Designing a minibinder against peptidase inhibitor I78

The target is peptidase inhibitor I78 from Sphingomonadales.

Target sequence: MIHTGKLIAILPAAALAACATTSANEPGTPDAGNAETAMCDPAAAQSYVGQKATPQVGEQILDATGARQLRWGPPRTAFTMDFRQDRVNVMYDDAMTITQVTCG

Starting minibinder: SYVERARRAYREFVRRNGDRVSPELLEEFEREMEKALSSPEGEAIGKMLLNLLENLLEASEEMSDEEVEERLEAIRKLLEYDYKEANQ

Structure prediction before any mutation:
């Protein structure tokens, strides 16, 4: 059994099979669900465009959008478009200024 | 802690991708990362850094070496800029 070093390069299948982390909306948990119908409301965070990309602002965006996950987007990068309805994407430029907030 | 998790994520990035970027960037990134993580804002910076590094790790196999280096450089600028410019 040779070739272990080359063939095992496949095993870093990014172990982020997080598709099961999304809770289905349950009618029996009204106080836990925050009663919001949107899983990520990007309109609620548009006022943060123009602010500094800091961890504190990121927490405020999570709270405002209702998203459960945040993904920072550095400038001039292409995202993998794995669509997640409970994630807010916060993009910033070279001046560390938030330029765009989207859900997905 | 986010400081330790960010350190671990960077070490993993270097182990998997270190030959894809210049050694000078790797050394400079590590120096700036440790300085930022040791600051009073280190836990908050560590949380943001962890997010950025994990995202880079996830995407790195689909990126060219030039794209990997550019993104690491963009993250390095955040480390330099954020903790020095944010005390207002």
């Amino acid at each position: 059994m040779i070739h272990t070093g080359k063939l095992i390069a496949i095993l870093p299948a990014a172990a982020l099979a997080a598709c099961a982390t999304t809770s289905a909306n349950e009618p029996g948990t009204p106080d836990a669900g925050n009663a919001e119908t949107a899983m990520c409301d990007p309109a609620a965070a548009q006022s943060y465009v123009g602010q500094k990309a800091t961890p504190q602002v990121g927490e405020q965006i999570l709270d405002a959008t209702g998203a459960r996950q945040l993904r920072w987007g550095p400038p001039r990068t292409a995202f993998t478009m794995d669509f997640r309805q409970d994630r807010v994407n916060v993009m910033y430029d070279d001046a560390m200024t938030i330029t765009q907030v989207t859900c997905g | 802690s986010y400081v330790e998790r960010a350190r671990r994520a960077y070490r993993e990035f270097v182990r998997r991708n270190g030959d894809r970027v210049s050694p000078e960037l790797l050394e400079e990134f590590e120096r700036e990362m440790e300085k930022a993580l040791s600051s009073p804002e280190g836990e908050a910076i560590g949380k943001m850094l962890l997010n950025l590094l994990e995202n880079l790790l996830e995407a790195s196999e689909e990126m060219s070496d030039e794209e990997v280096e550019e993104r690491l450089e963009a993250i390095r600028k955040l480390l330099e800029y954020d903790y020095k410019e944010a005390n207002q």

Every structure here is computed, and each verdict on binding comes from assessing a modelled interface, with nothing measured.

Round 1 makes the swaps A74S/L78V in the binder's fourth helix, and predicted binding is improved. S74 grazes the target's P74 and P75, as alanine did, and now also brushes its R76 and Y92. The shorter V78 stays against target M96 but lets go of Y92, while binder N55 slips off target R71. Serine's hydroxyl may suit the partly polar loop beside it, though neither swap can be credited alone. This design becomes the parent, the base for further swaps.

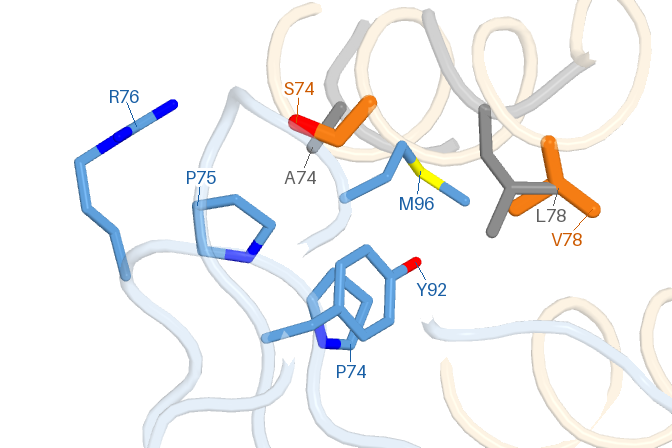
A74S/L78V beside target P74, P75, R76, Y92 and M96, with old side chains in gray, new ones in orange and target residues in blue. The close-ups each come from a single predicted structure, whose polar contacts are dashed; the text follows the consensus of the predictions, so the two can differ.

Round 2 tries L49A/R76K and gives a poorer predicted binder. Neither position, in the binder's third and fourth helices respectively, holds a lasting contact with the target before or after. Elsewhere, binder K47 loses its salt bridge to target E59, although binder I45 and N55 settle against target P55 and R71. Trimming L49 might alter how the third helix sits, an indirect effect at most. The parent stays.

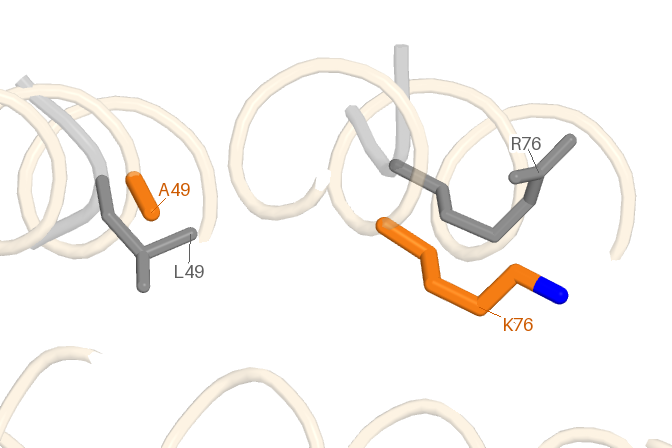
L49A/R76K on the binder, with no target residue near enough to draw.

In round 3, Y81R/A86I in the fourth helix reduces predicted binding. The parent's Y81 lies against target K52 and T54, and its A86 skims T54, but neither replacement keeps a contact. Binder M48 also leaves target A53 and T54, and the K47 salt bridge goes. An aromatic ring can rest along a lysine's carbon chain, whereas arginine brings a like charge, which may explain the retreat.

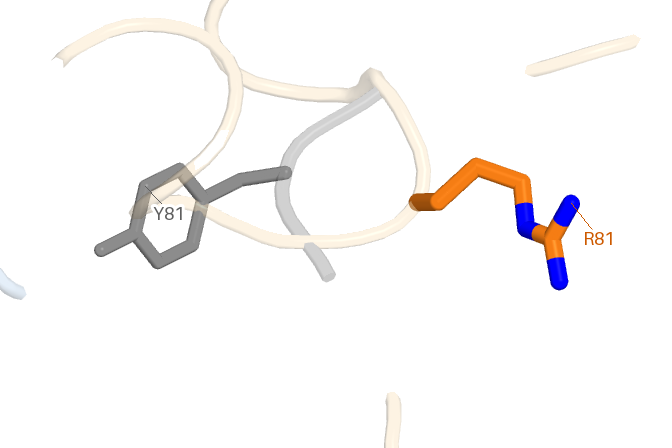
Y81R, with the old binder laid onto the new pose and no target residue close enough to show.

K47R/Y83H, in round 4, makes a poorer predicted binder. Arginine preserves the third helix's salt bridge to target E59, but histidine gives up the contacts that Y83, in the fourth helix, made with target T54 and P55. Binder A44, M48 and V78 also lose their hold on target P55, A53 and M96, respectively. Thinner packing looks a likelier cause than any change in charge pairing.

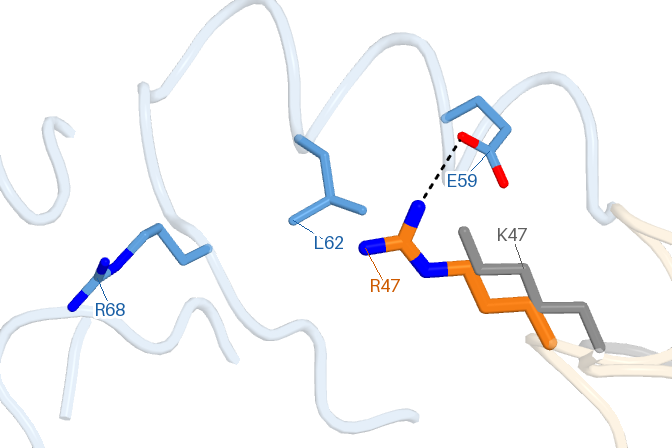
K47R with target E59, L62 and R68.

Round 5 brings N51L/N87L, and predicted binding is sharply reduced. In the parent, N51 on the third helix hydrogen bonds to the backbone of target L70 and W72 and rests against W72, while N87, near the binder's end, only grazes target Q56. The variant cannot be placed reliably on the target. A leucine side chain cannot make hydrogen bonds, so position 51 is the stronger suspect.

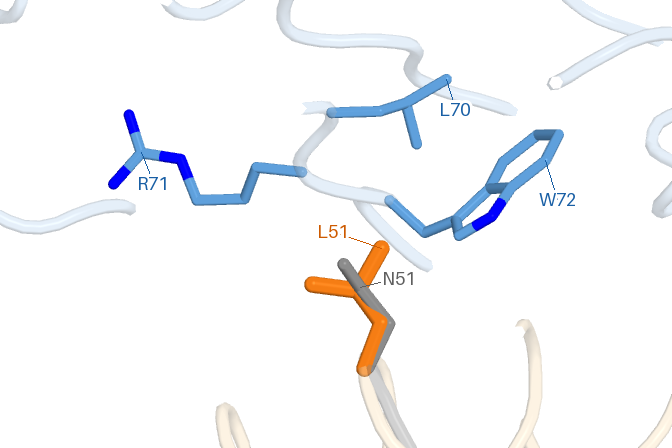
N51L near target L70, R71 and W72, with the variant laid onto the parent's pose.

With S38R/V78L in round 6, the design is a much poorer predicted binder. Position 38, in the second helix, stays clear of the target. The restored L78 reaches target Y92 as well as M96, binder N55 regains target R71, and the binder's own R71 hydrogen bonds to the backbone of target A78. Against these gains, binder Y83 leaves target P55. The contacts do not explain so large a drop.

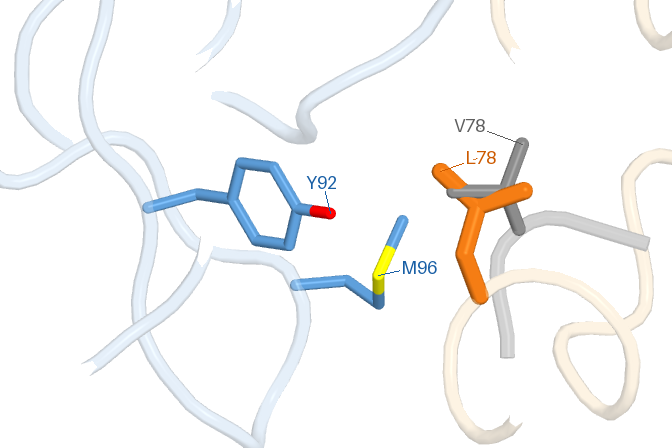
V78L next to target Y92 and M96.

Round 7 tests R76K/D82N in the fourth helix, and predicted binding is greatly improved. Binder position 76 remains off the interface. D82 had no stable partner, but N82 hydrogen bonds to the backbone of target A53 and nestles against T54. Binder N55 and V78 pick up target R71 and Y92, while binder Y83 leaves target P55. Removing a negative charge plausibly lets position 82 approach the target more easily, though a contribution from K76 cannot be excluded. Both swaps carry forward into the new parent.

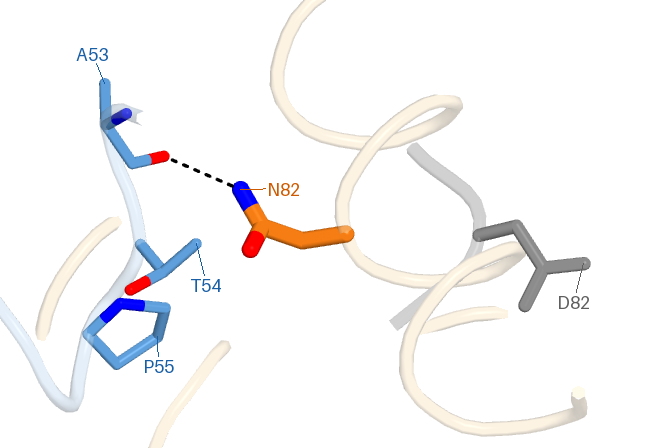
D82N with target A53, T54 and P55, the old binder laid onto the new pose.

Round 8, M48L/N82I, yields a much poorer predicted binder. The parent's M48 extends from the third helix across target A53, T54, P55 and W72, and its N82 meets the same patch at A53 and T54. No trustworthy pose emerges for the variant. Putting branched side chains at both positions may spoil the fit on this shared surface.

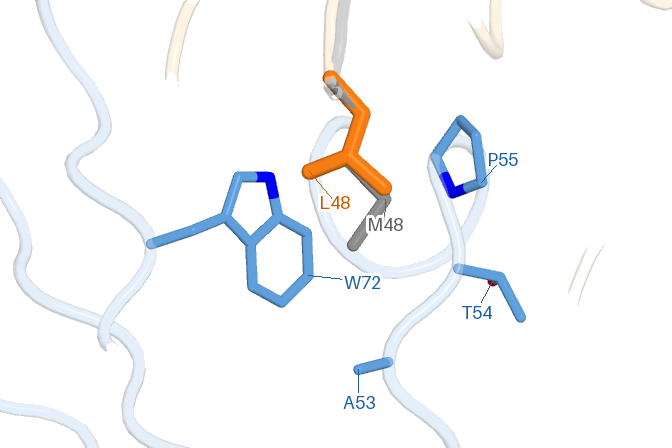
M48L among target A53, T54, P55 and W72, with the variant overlaid on the parent's pose.

The swaps in round 9 are K47Y/L52V, both in the third helix, and they strongly reduce predicted binding. Tyrosine has no positive charge for target E59 and merely brushes L70. The shorter V52 still reaches target P74 but no longer W72. Binder R71 gains a hydrogen bond to the backbone of target R76, apparently too little to offset the lost salt bridge and hydrophobic contact.

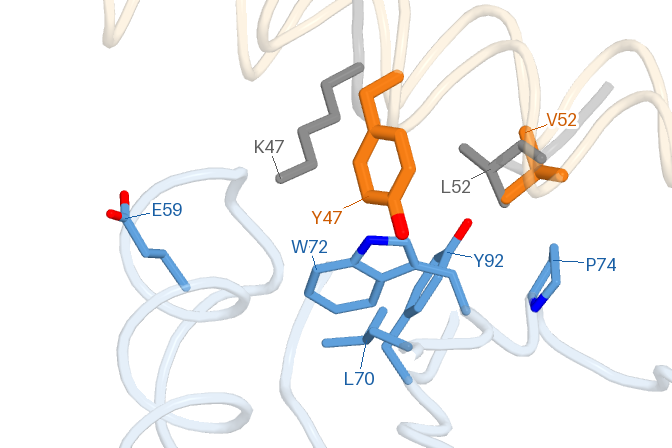
K47Y/L52V with target E59, L70, W72, P74 and Y92.

Round 10 combines V78L/N82L and leaves predicted binding essentially unchanged. L78 covers target Y92 and M96, as valine does in the parent. L82 trades the hydrogen bond to target A53 for packing against T54 and P55. That bond therefore seems replaceable, and being uncharged may be the useful trait that asparagine and leucine share. Leucine at 78 is also evidently tolerable in this setting, despite round 6. The parent is kept.

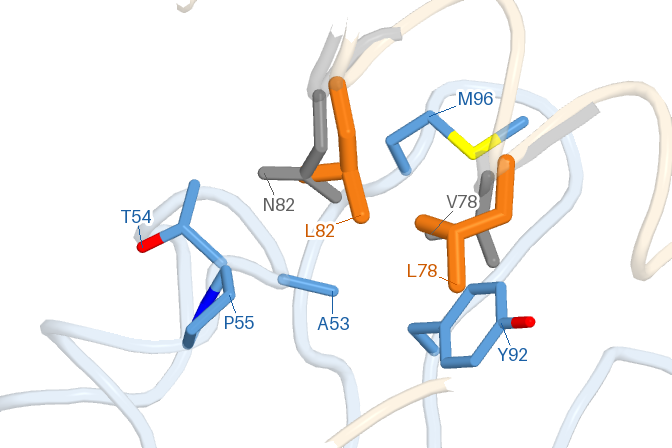
V78L/N82L beside target A53, T54, P55, Y92 and M96.

In round 11, A44S/L52K in the third helix produces a far poorer predicted binder. The parent sets A44 against target P55 and L52 against target W72 and P74, all nonpolar pairings. The variant's placement is too uncertain to read contacts from. Burying a charged lysine against tryptophan and proline rings would be costly, and the more polar serine may add to the penalty.

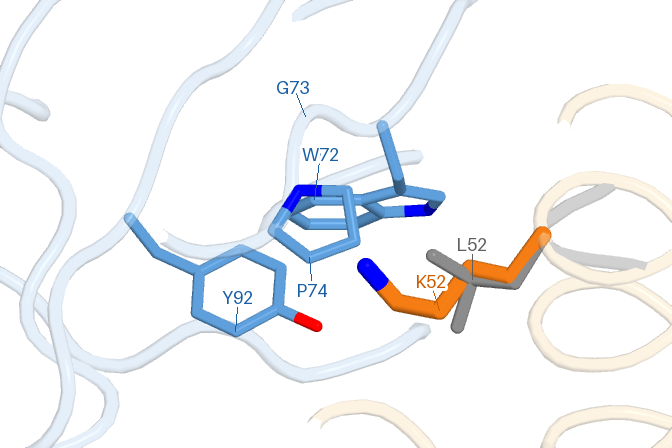
L52K near target W72, G73, P74 and Y92, with the variant laid onto the parent's pose.

Round 12 introduces N51F/K77T, and predicted binding is greatly reduced. Phenylalanine lies against target R71 and W72 but forfeits asparagine's backbone hydrogen bonds. Position 77, in the fourth helix, stays marginal, skimming target M96 and now D94. Binder N55 loses target R71 and binder N82 loses its bond to target A53, though binder Y81 gains target T54. Read with round 5, this suggests that hydrophobic bulk cannot replace hydrogen bonding at position 51.

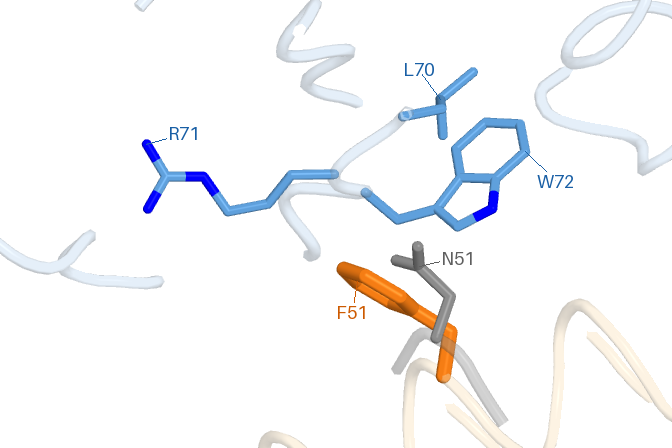
N51F with target L70, R71 and W72.

K47H/N55E follows in round 13 and is a much poorer predicted binder. Histidine, shorter than lysine and mostly neutral, keeps only a glancing contact with target E59. E55, further along the third helix, leans on target R71 as asparagine did, without forming the salt bridge its charge might suggest. As in round 9, losing the charge pair with E59 is a plausible contributor.

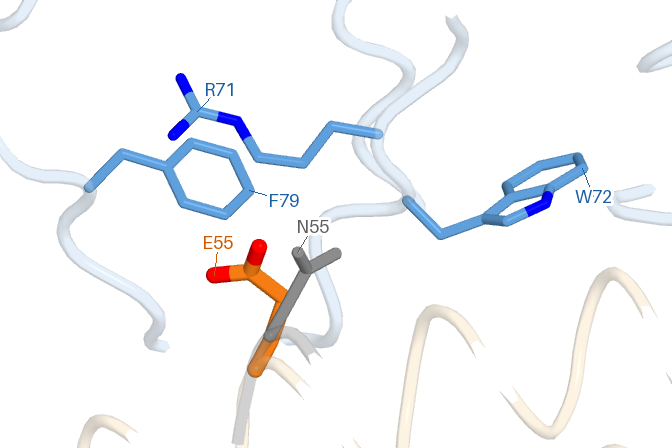
N55E beside target R71, W72 and F79.

Round 14 makes E70D/Y81N in the fourth helix, reducing predicted binding. D70 retains the salt bridge to target R76 but loses glutamate's packing there. Where Y81 spanned target K52 and M96, the small N81 hardly reaches M96. Neighbouring N82 comes away from target A53 and T54, while binder E85 gains a salt bridge to target K52. The tyrosine ring may help seat this end of the helix.

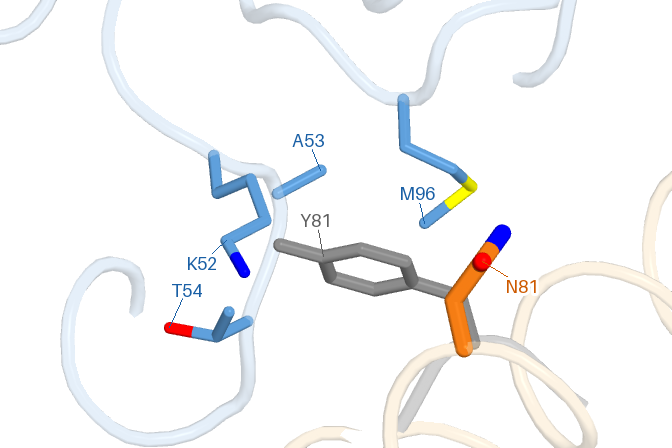
Y81N with target K52, A53, T54 and M96.

With M48L/V78M in round 15, predicted binding is reduced. L48 holds on to target P55 and W72 but misses A53 and T54, which the longer, more flexible methionine reached. At 78, methionine makes only faint contact with target Y92 and M96, where valine sat snugly. Both swaps stay hydrophobic, so shape is the likely issue.

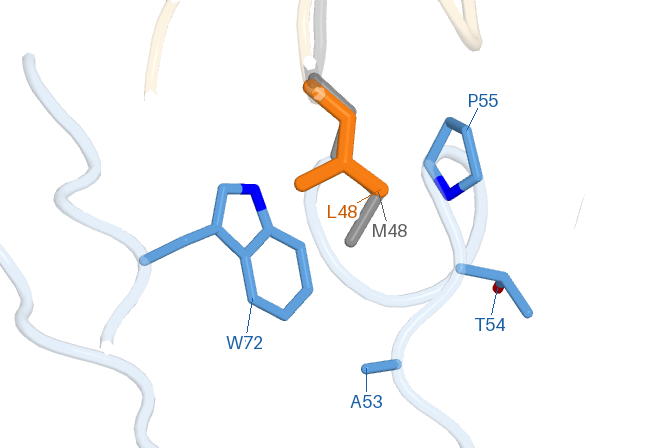
M48L among target A53, T54, P55 and W72.

Round 16 pairs N51S/E70D, and predicted binding is about unchanged. Serine keeps the hydrogen bond to the backbone of target W72, though not the bond to L70 or the packing against W72. D70 maintains the salt bridge with target R76, which gains a hydrogen bond from binder S74, while binder M48 loses target T54. A small polar residue thus seems workable at 51, and the tolerance of E70D here points toward Y81N as the trouble in round 14. The parent stays.

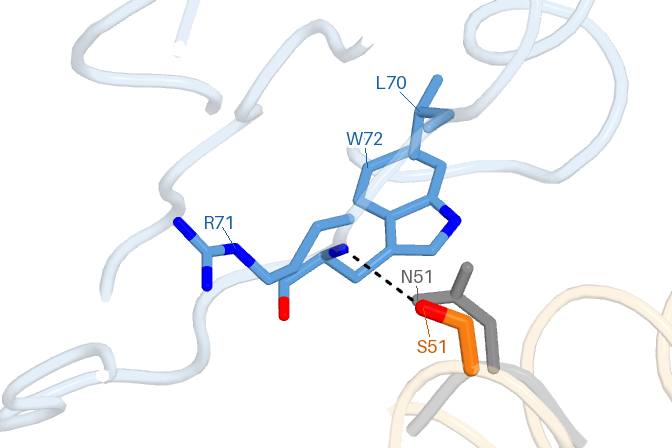
N51S next to target L70, R71 and W72.

In round 17, L52A/S74N gives a much poorer predicted binder. The parent's L52 covers target W72 and P74, and its S74 sits lightly against target P74, P75, R76 and Y92. The variant has no dependable pose. Alanine probably leaves the hydrophobic patch underfilled, and asparagine may crowd the adjacent loop.

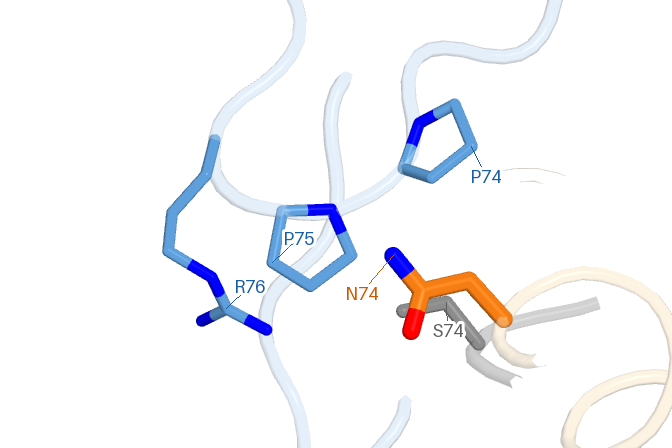
S74N with target P74, P75 and R76.

Round 18 tries M48V/S74Y, and predicted binding is sharply reduced. Here too the modelled complex is uncertain, so any explanation rests on the parent. Valine is probably too short to stretch from target A53 to W72 as M48 does, and tyrosine may be too large for the space serine occupies beside target P74 and P75.

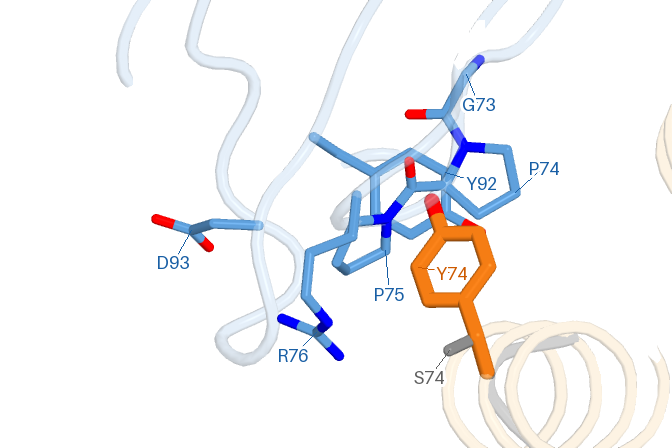
S74Y near target P74, P75, R76 and Y92, with the variant overlaid on the parent's pose.

The best design overall is the one from round 7. It carries A74S/R76K/L78V/D82N, is a far better predicted binder than the start, and has a confidently modelled interface.

Final sequence: SYVERARRAYREFVRRNGDRVSPELLEEFEREMEKALSSPEGEAIGKMLLNLLENLLEASEEMSDEEVEERLESIKKVLEYNYKEANQ

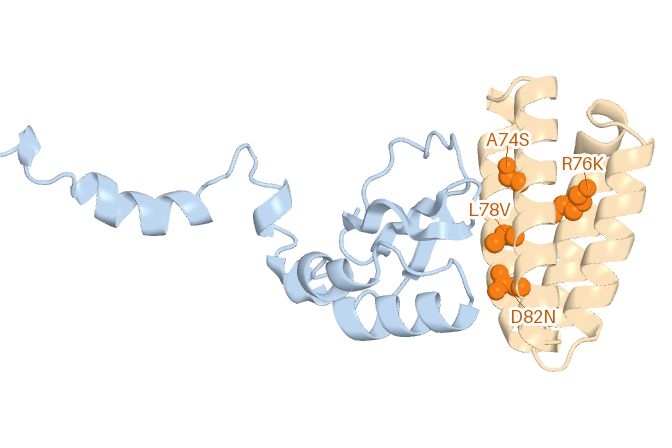
The whole final complex, with the target in pale blue, the binder in pale orange and side chains that differ from the start as orange spheres.

The predictions favor a binder that meets this target with its third and fourth helices, although paired swaps make each single-position preference an inference. On the third helix, they favor a long, flexible methionine at 48 across target A53 to P55 and W72, and a leucine at 52 against target W72 and P74. Position 51 calls for a small hydrogen-bonding side chain, asparagine or serine, facing the target's backbone at W72, and position 47 for a positive charge opposite target E59. Binder A44 and N55 flank these, on target P55 and R71.

On the fourth helix, the favored pattern is an acid at 70 for target R76, a small residue such as serine at 74, valine or in some settings leucine at 78 for target Y92 and M96, and tyrosine at 81 along target K52. Position 82 does best with an uncharged residue that fits against target T54, such as asparagine or leucine, while binder R71 rests on target P74 and T77. The predictions argue against branched replacements at 48, hydrophobic residues at 51, shorter or charged ones at 52, added bulk at 74, and giving up either the charge at 47 or the ring at 81.